User: A histidine sits in a loop of ribonuclease VapC, beside helices that carry both nonpolar and charged side chains. I have a 78-residue minibinder for this site.

The target sequence is: MQTQYLLDTNICIYISKHQPENVRQHFEKHLPSRNILISVVTLGELRFGAEKSQSKEKALKVIDEFTSMIQVAELDEDVADHYAQIRQALSSQGQIIGSNDLWLAAHARANNWVMVTNNEKEFLRVDGLRVENWVSTPL

The starting binder is: GDQVVREELKEEAERLIARAERLIAERNGDKNNPAVRVFIYARVILNYVLENIEGDLDDLISRVEFIKRMIREALEAQ

Predicted starting complex, target first:
Amino acid sequence: MQTQYLLDTNICIYISKHQPENVRQHFEKHLPSRNILISVVTLGELRFGAEKSQSKEKALKVIDEFTSMIQVAELDEDVADHYAQIRQALSSQGQIIGSNDLWLAAHARANNWVMVTNNEKEFLRVDGLRVENWVSTPL
Amino acid sequence: GDQVVREELKEEAERLIARAERLIAERNGDKNNPAVRVFIYARVILNYVLENIEGDLDDLISRVEFIKRMIREALEAQ
Repeated sequence: MQTQYLLDTNICIYISKHQPENVRQHFEKHLPSRNILISVVTLGELRFGAEKSQSKEKALKVIDEFTSMIQVAELDEDVADHYAQIRQALSSQGQIIGSNDLWLAAHARANNWVMVTNNEKEFLRVDGLRVENWVSTPL
Repeated sequence: GDQVVREELKEEAERLIARAERLIAERNGDKNNPAVRVFIYARVILNYVLENIEGDLDDLISRVEFIKRMIREALEAQ
């Protein structure tokens, strides 16, 4: 079974800007395998950025080109179960992560995907979640 | 100088874009084909090079040379 990687919004933005070098190299390595995903939550964030852009049509085309090279994953009931479990576990310890990050953690954990982020401190608080930082980790 | 190298790089990037477009068309744009995804990405990076042709020359050369290797490797895997 091939390892699948779920990217957060910031990693997607780095890829669209073709830097930093480590992120680009990781993306290029995995591109032939089609094992890079984003959640529909991240797609929503990217499209919201395009809605705010001075050139909405151009921004949407950049997003469409990016998504043509990767997979977009929908949320299901298993993800909702993981969301509730993670939220309760963190809350009981006085720890909070952002709402969209909580959904991403749940999405990745429910599917045993690797969460790819430059904000690993937030995600490392989630038990049973595999986390990689493509900004700081060289190939 | 640098201006000559930038012009040569621009011409090479344009040739590689045309090649990538042909390679995609030969495979009917099938995004389930891993080589097609590589050729699409090659076109993305080469357009970036053209849009930023006045930028850091070492960076631009490195990107073009890497794309040439990616295309070659994708073809060999067919």

How do they fit together?

Expert: The binder's second helix supplies much of the interface. Its Y41 lies among target F27, E28, L31 and M69, while its I45 and Y48 rest against that histidine, H18. The preceding loop and the third helix add contacts on either side. All structures and changes in binding here come from computation, not measurement. Each trial edits the binder and is compared with the parent sequence, the best design up to that point.

User: What happens with N to W at position 32 and R to L at position 63?

Expert: The pair is predicted to impair binding. In the parent sequence, loop residue N32 only grazes target R34, while R63 lies against target R24 and hydrogen-bonds to the backbone of target H18. The variant cannot be placed reliably on the target, so its contacts are unknown, and neither edit can be blamed alone.

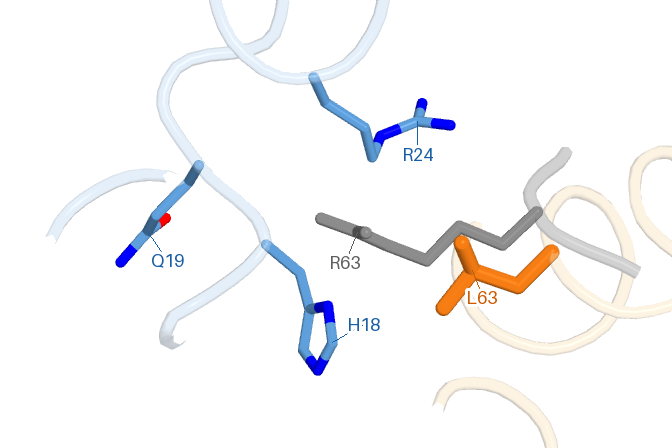
R to L at binder position 63, with the old side chain in gray, the new one in orange, and target H18, Q19 and R24 in blue. Throughout, dashed lines are the polar contacts of just the one model drawn; the description keeps to bonds found in a majority of the models.

User: And R to P at position 37 with V to I at position 38?

Expert: Predicted affinity increases greatly, and this becomes the parent sequence. Binder R37 hydrogen-bonds to the backbone of target L31 and P32, but holds its positive charge near target R34. P37 rests on target M69 instead, and I38 sits more fully against target P32 than V38 does. Relief of charge repulsion plausibly outweighs the lost hydrogen bonds, though this trial cannot separate the edits.

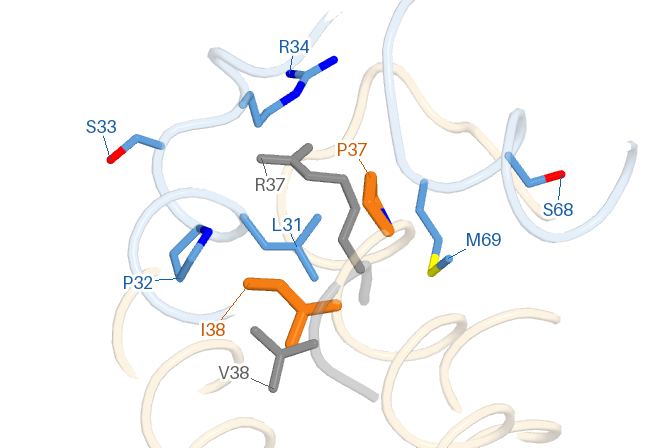
R to P at position 37 and V to I at position 38, near target L31, P32, R34 and M69.

User: What about I to E at position 40 with Y to T at position 48?

Expert: This variant is predicted to bind far worse. In the parent sequence, I40 touches target S68 and M69, and Y48 leans on target H18. No dependable complex emerges after the edits. A charge beside the methionine, the loss of a ring against the histidine, or both could be responsible.

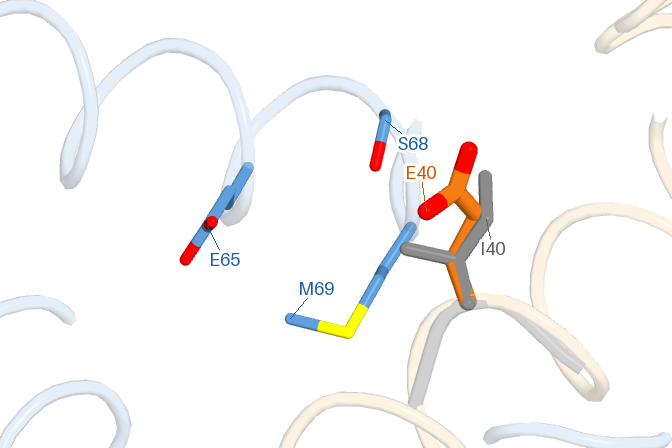
I to E at position 40, beside target E65, S68 and M69.

User: How does Y to L at position 41 fare?

Expert: It is predicted to weaken binding severely. Binder Y41 fits against target F27, E28, L31 and M69 and hydrogen-bonds to E28, whereas the leucine variant has no trustworthy placement. Leucine is nonpolar too, but probably lacks the reach to fill this space, and its side chain cannot form hydrogen bonds.

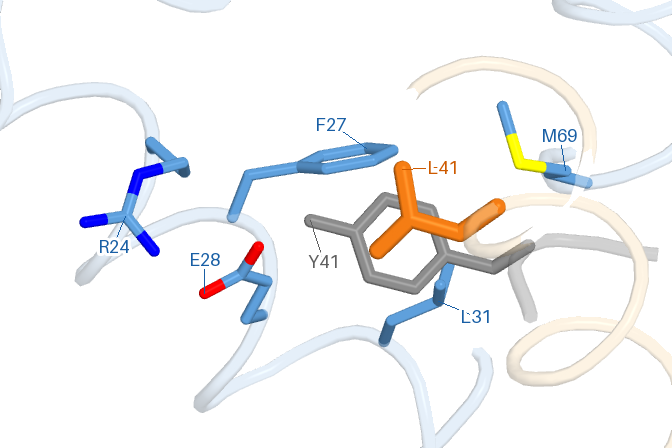
Y to L at position 41, among target F27, E28, L31 and M69.

User: What does R to P at position 63 do?

Expert: Predicted affinity decreases. Proline removes a positive charge near target R24, but also gives up the contact with that residue and makes no lasting replacement. Lacking a backbone amide hydrogen, it may also disturb the binder's third helix.

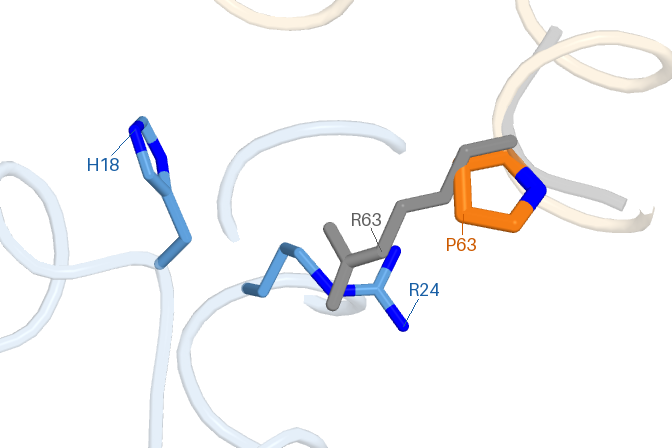
R to P at position 63, with target H18 and R24.

User: And P to A at position 37 with I to V at position 38?

Expert: Predicted binding is about the same, so the parent sequence stays. A37 keeps the contact with target M69, and V38 the one with target P32. This variant differs from the starting binder only at position 37, which suggests that the earlier gain comes mainly from removing arginine, with no special need for proline or isoleucine.

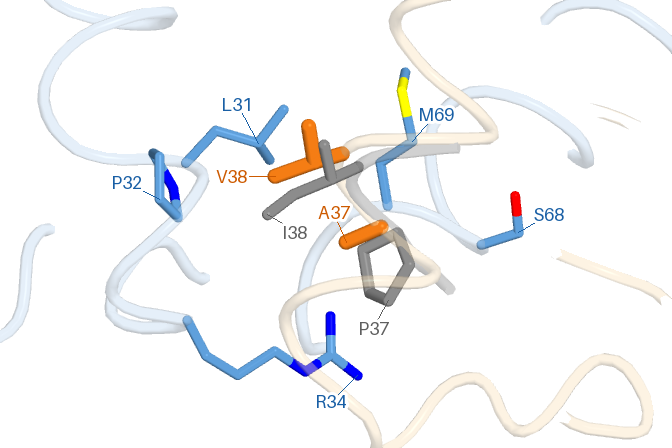
P to A at position 37 and I to V at position 38, near target L31, P32, R34 and M69.

User: What about R to W at position 63?

Expert: The edit is predicted to impair binding. W63 lies against both target H18 and R24 and removes the charge repulsion with R24, so the contacts do not explain the result. A bulky, mostly nonpolar ring may simply suit this polar spot poorly.

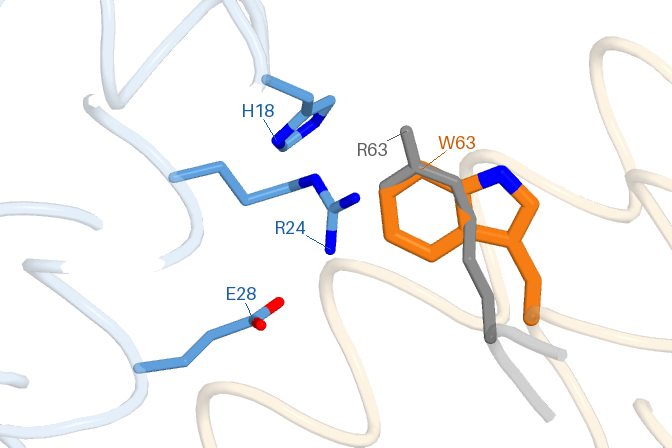
R to W at position 63, beside target H18, R24 and E28.

User: How does P to V at position 37 compare?

Expert: The valine variant is predicted to bind worse. Where P37 touches target M69, V37 also reaches target L31 and R34, while binder I40 loses its contact with target S68. Valine branches close to the backbone and may crowd a space that accommodates proline or alanine.

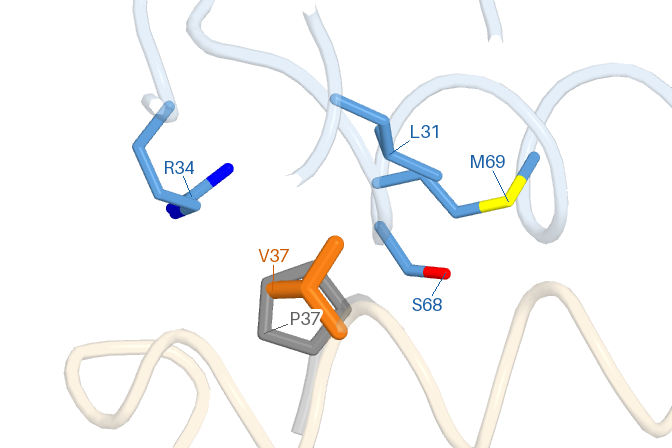
P to V at position 37, with target L31, R34, S68 and M69.

User: What follows from P to A at position 37 with Y to F at position 41?

Expert: Predicted affinity decreases sharply, and the binder's placement becomes uncertain. Since A37 is tolerated in an earlier trial, suspicion falls on F41, although it is not tested alone. Phenylalanine keeps the ring but lacks the hydroxyl, suggesting that the hydrogen bond from Y41 to target E28 matters.

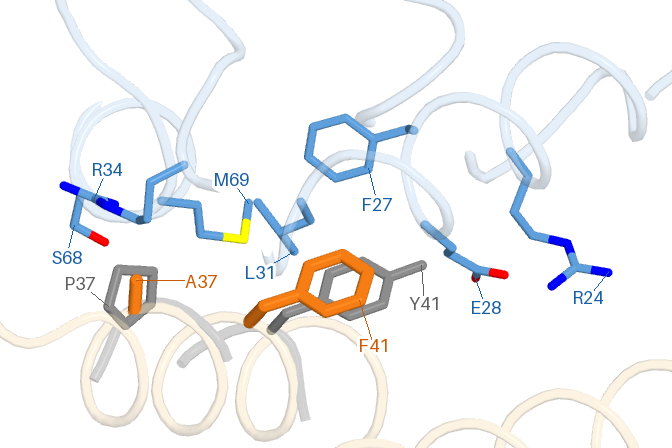
Y to F at position 41 and P to A at position 37, near target F27, E28, L31 and M69.

User: And I to E at position 67?

Expert: This is predicted to weaken binding greatly. I67, in the binder's third helix, has no persistent contact with the target, but E67 brings a negative charge close to target E28. Repulsion is a likely cause, and losing the isoleucine might also loosen the binder's own fold.

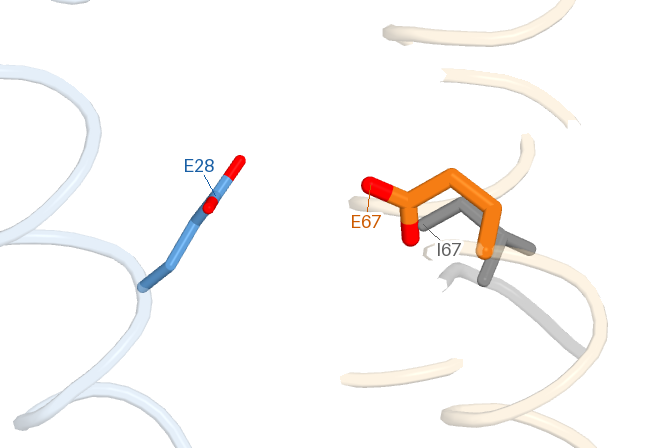
I to E at position 67, next to target E28.

User: What about P to V at position 34 with R to D at position 43?

Expert: Together they are predicted to impair binding severely. In the parent sequence, loop residue P34 rests on target R34, and R43 brushes target E65. Neither replacement holds a contact, and the binder moves on the target. Lost loop rigidity or the charge reversal near E65 could each contribute.

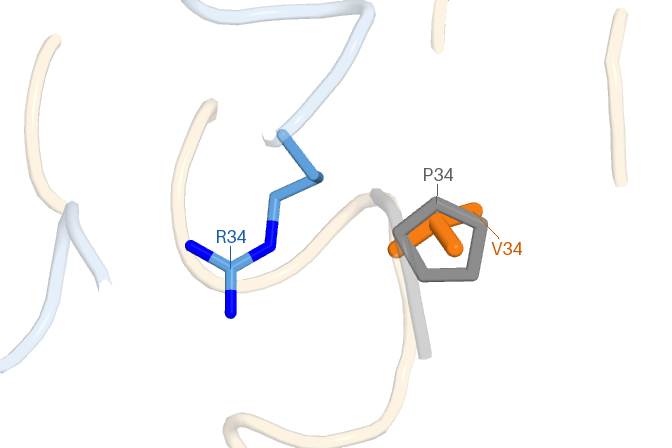
P to V at position 34, beside target R34.

User: How about Y to R at position 41 with R to Y at position 63?

Expert: The variant is predicted to bind much worse. The parent's Y41 contacts around target E28 and M69 and its R63 contact with target R24 give way to no reliable arrangement. The edits are not separated, but the result agrees with the other replacements of Y41.

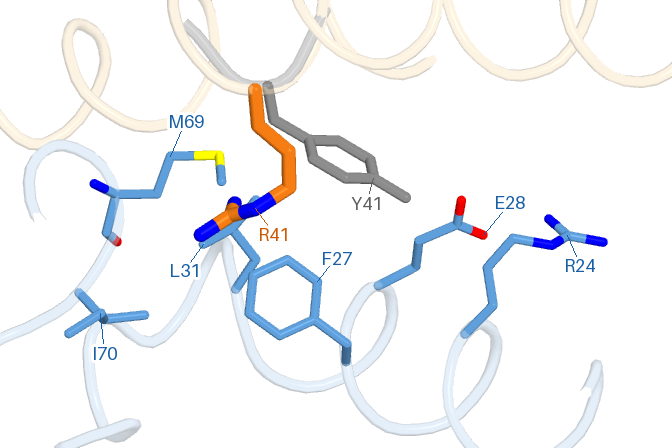
Y to R at position 41, with the variant overlaid on the parent's pose, among target F27, E28, L31 and M69.

User: What happens with A to E at position 18 and P to V at position 37?

Expert: These edits are predicted to weaken binding. Binder position 18, in the first helix, makes no sustained target contact with either side chain. V37 again adds target L31 and R34 to its contact with M69, and binder I40 again leaves target S68. The resemblance to V37 alone suggests that valine is enough to explain the loss.

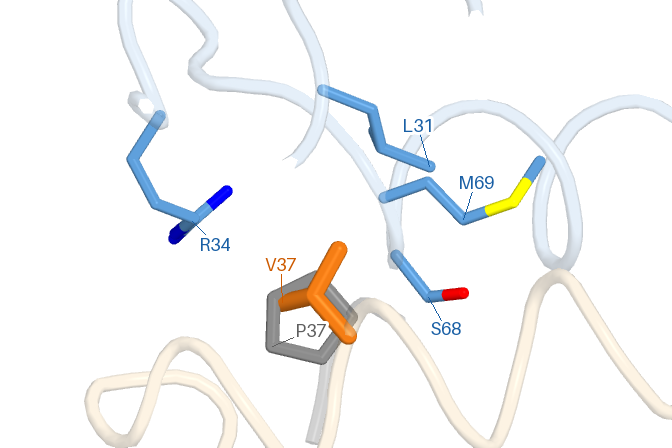
P to V at position 37, near target L31, R34, S68 and M69.

User: And I to R at position 40 with D to E at position 59?

Expert: Predicted affinity is essentially unchanged, and neither edit is kept. R40 touches target S68 and M69 as I40 does, perhaps using the nonpolar stretch of its side chain. Neither acid at binder position 59 engages the target consistently here. Binder K31 gains a hydrogen bond to the backbone of target I70, without evident net benefit.

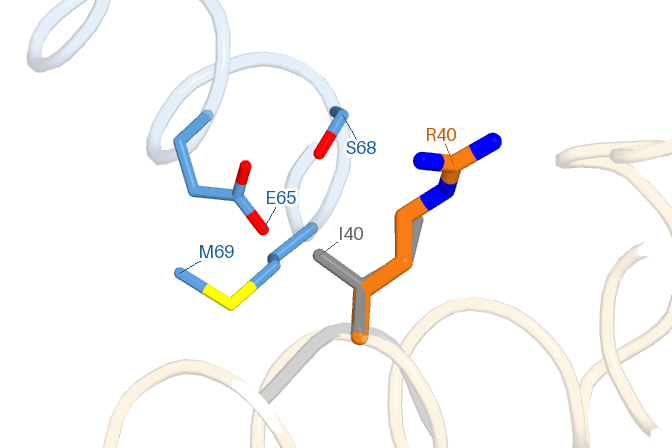
I to R at position 40, with target E65, S68 and M69.

User: What does V to K at position 44 do?

Expert: It is predicted to impair binding. V44 sits against target E65 and M69. K44 keeps both contacts, reaches target H18 and forms a salt bridge with E65, so the contacts alone do not account for the loss. Confining a long, charged side chain may cost more than the salt bridge returns.

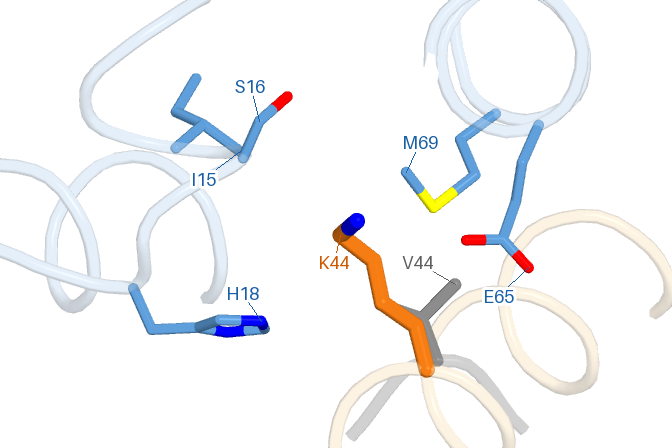
V to K at position 44, among target H18, E65 and M69.

User: How does F to T at position 66 fare?

Expert: This edit is predicted to strengthen binding greatly, and it joins the parent sequence. Binder F66 presses on target E28, whereas T66 only skims it. Elsewhere, binder I38 gains contact with target L31 and binder I45 with target H18, and binder R63 recovers its hydrogen bond to the H18 backbone, though binder I40 leaves target S68. Removing a bulky ring beside the glutamate may let the helices settle more comfortably.

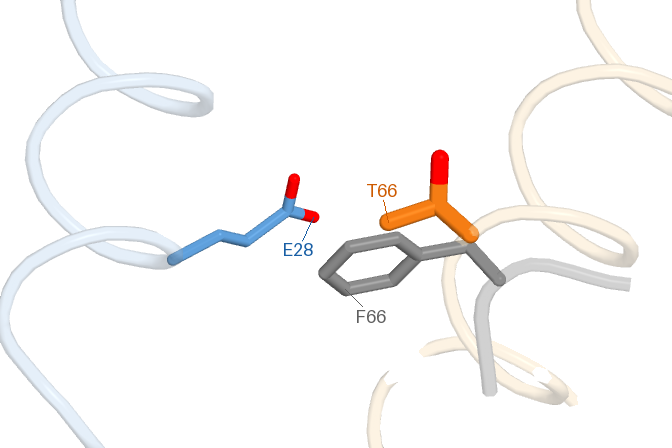
F to T at position 66, beside target E28.

User: What about R to H at position 63?

Expert: Predicted binding stays roughly level, so the parent sequence keeps R63. H63 still rests on target R24, but loses both the hydrogen bond to target H18 and the repulsion with R24. Those changes may cancel.

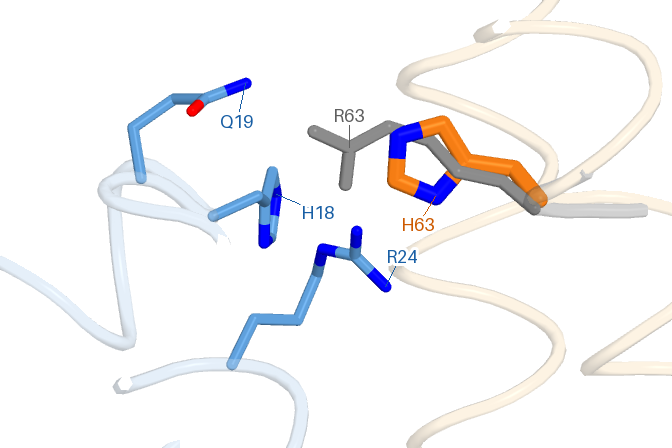
R to H at position 63, with target H18, Q19 and R24.

User: And V to S at position 44 with I to E at position 45?

Expert: This variant is predicted to bind better, and both edits are kept. S44 hydrogen-bonds to target E65, which V44 merely touches. E45 preserves the contact that I45 makes with target H18 and adds a hydrogen bond to it, despite approaching the negative charge of target E28. The new polar pairings probably help, but neither edit can take the credit alone.

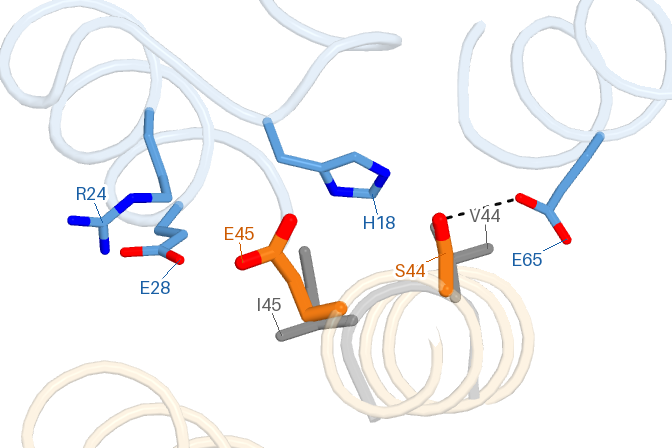
V to S at position 44 and I to E at position 45, near target H18, E28 and E65.

User: Which design ranks highest overall?

Expert: The one from that trial, which is predicted to bind far better than the starting binder. It carries P37, I38, S44, E45 and T66.

Its sequence is: GDQVVREELKEEAERLIARAERLIAERNGDKNNPAVPIFIYARSELNYVLENIEGDLDDLISRVETIKRMIREALEAQ

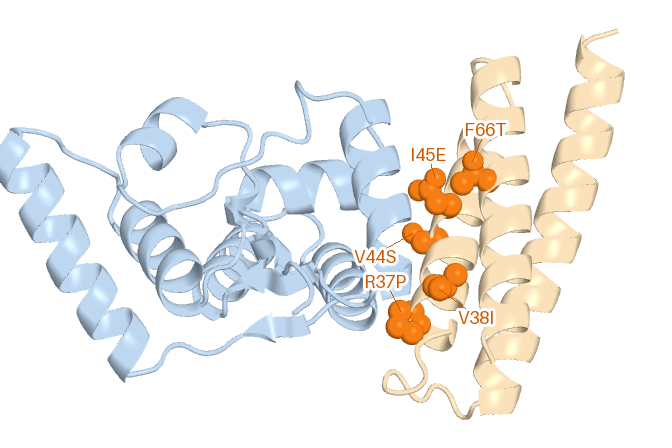
The whole final complex, with the target in pale blue, the binder in pale orange, and side chains that differ from the start as orange spheres.

User: So what does this target want from a binder?

Expert: The predictions favor a tyrosine at binder position 41, with its ring against target F27, L31 and M69 and its hydroxyl paired with target E28. Nearby, they favor proline or alanine at position 37 over valine or arginine, and a side chain at position 40 that can lie along target M69, such as isoleucine or arginine. Binder S44 and E45, favored as a pair, offer hydrogen bonds to target E65 and H18.

In the binder's third helix, the predictions prefer a small threonine to phenylalanine at position 66, and arginine or histidine at position 63 against target R24. Binder P34 and Y48 seem worth keeping, although each is changed only alongside another edit.

They disfavor replacing Y41, placing lysine at position 44, or using proline or tryptophan at position 63. Like charges are tolerated at binder positions 45 and 63, but the predictions argue against arginine at position 37 beside target R34 and glutamate at position 67 beside target E28.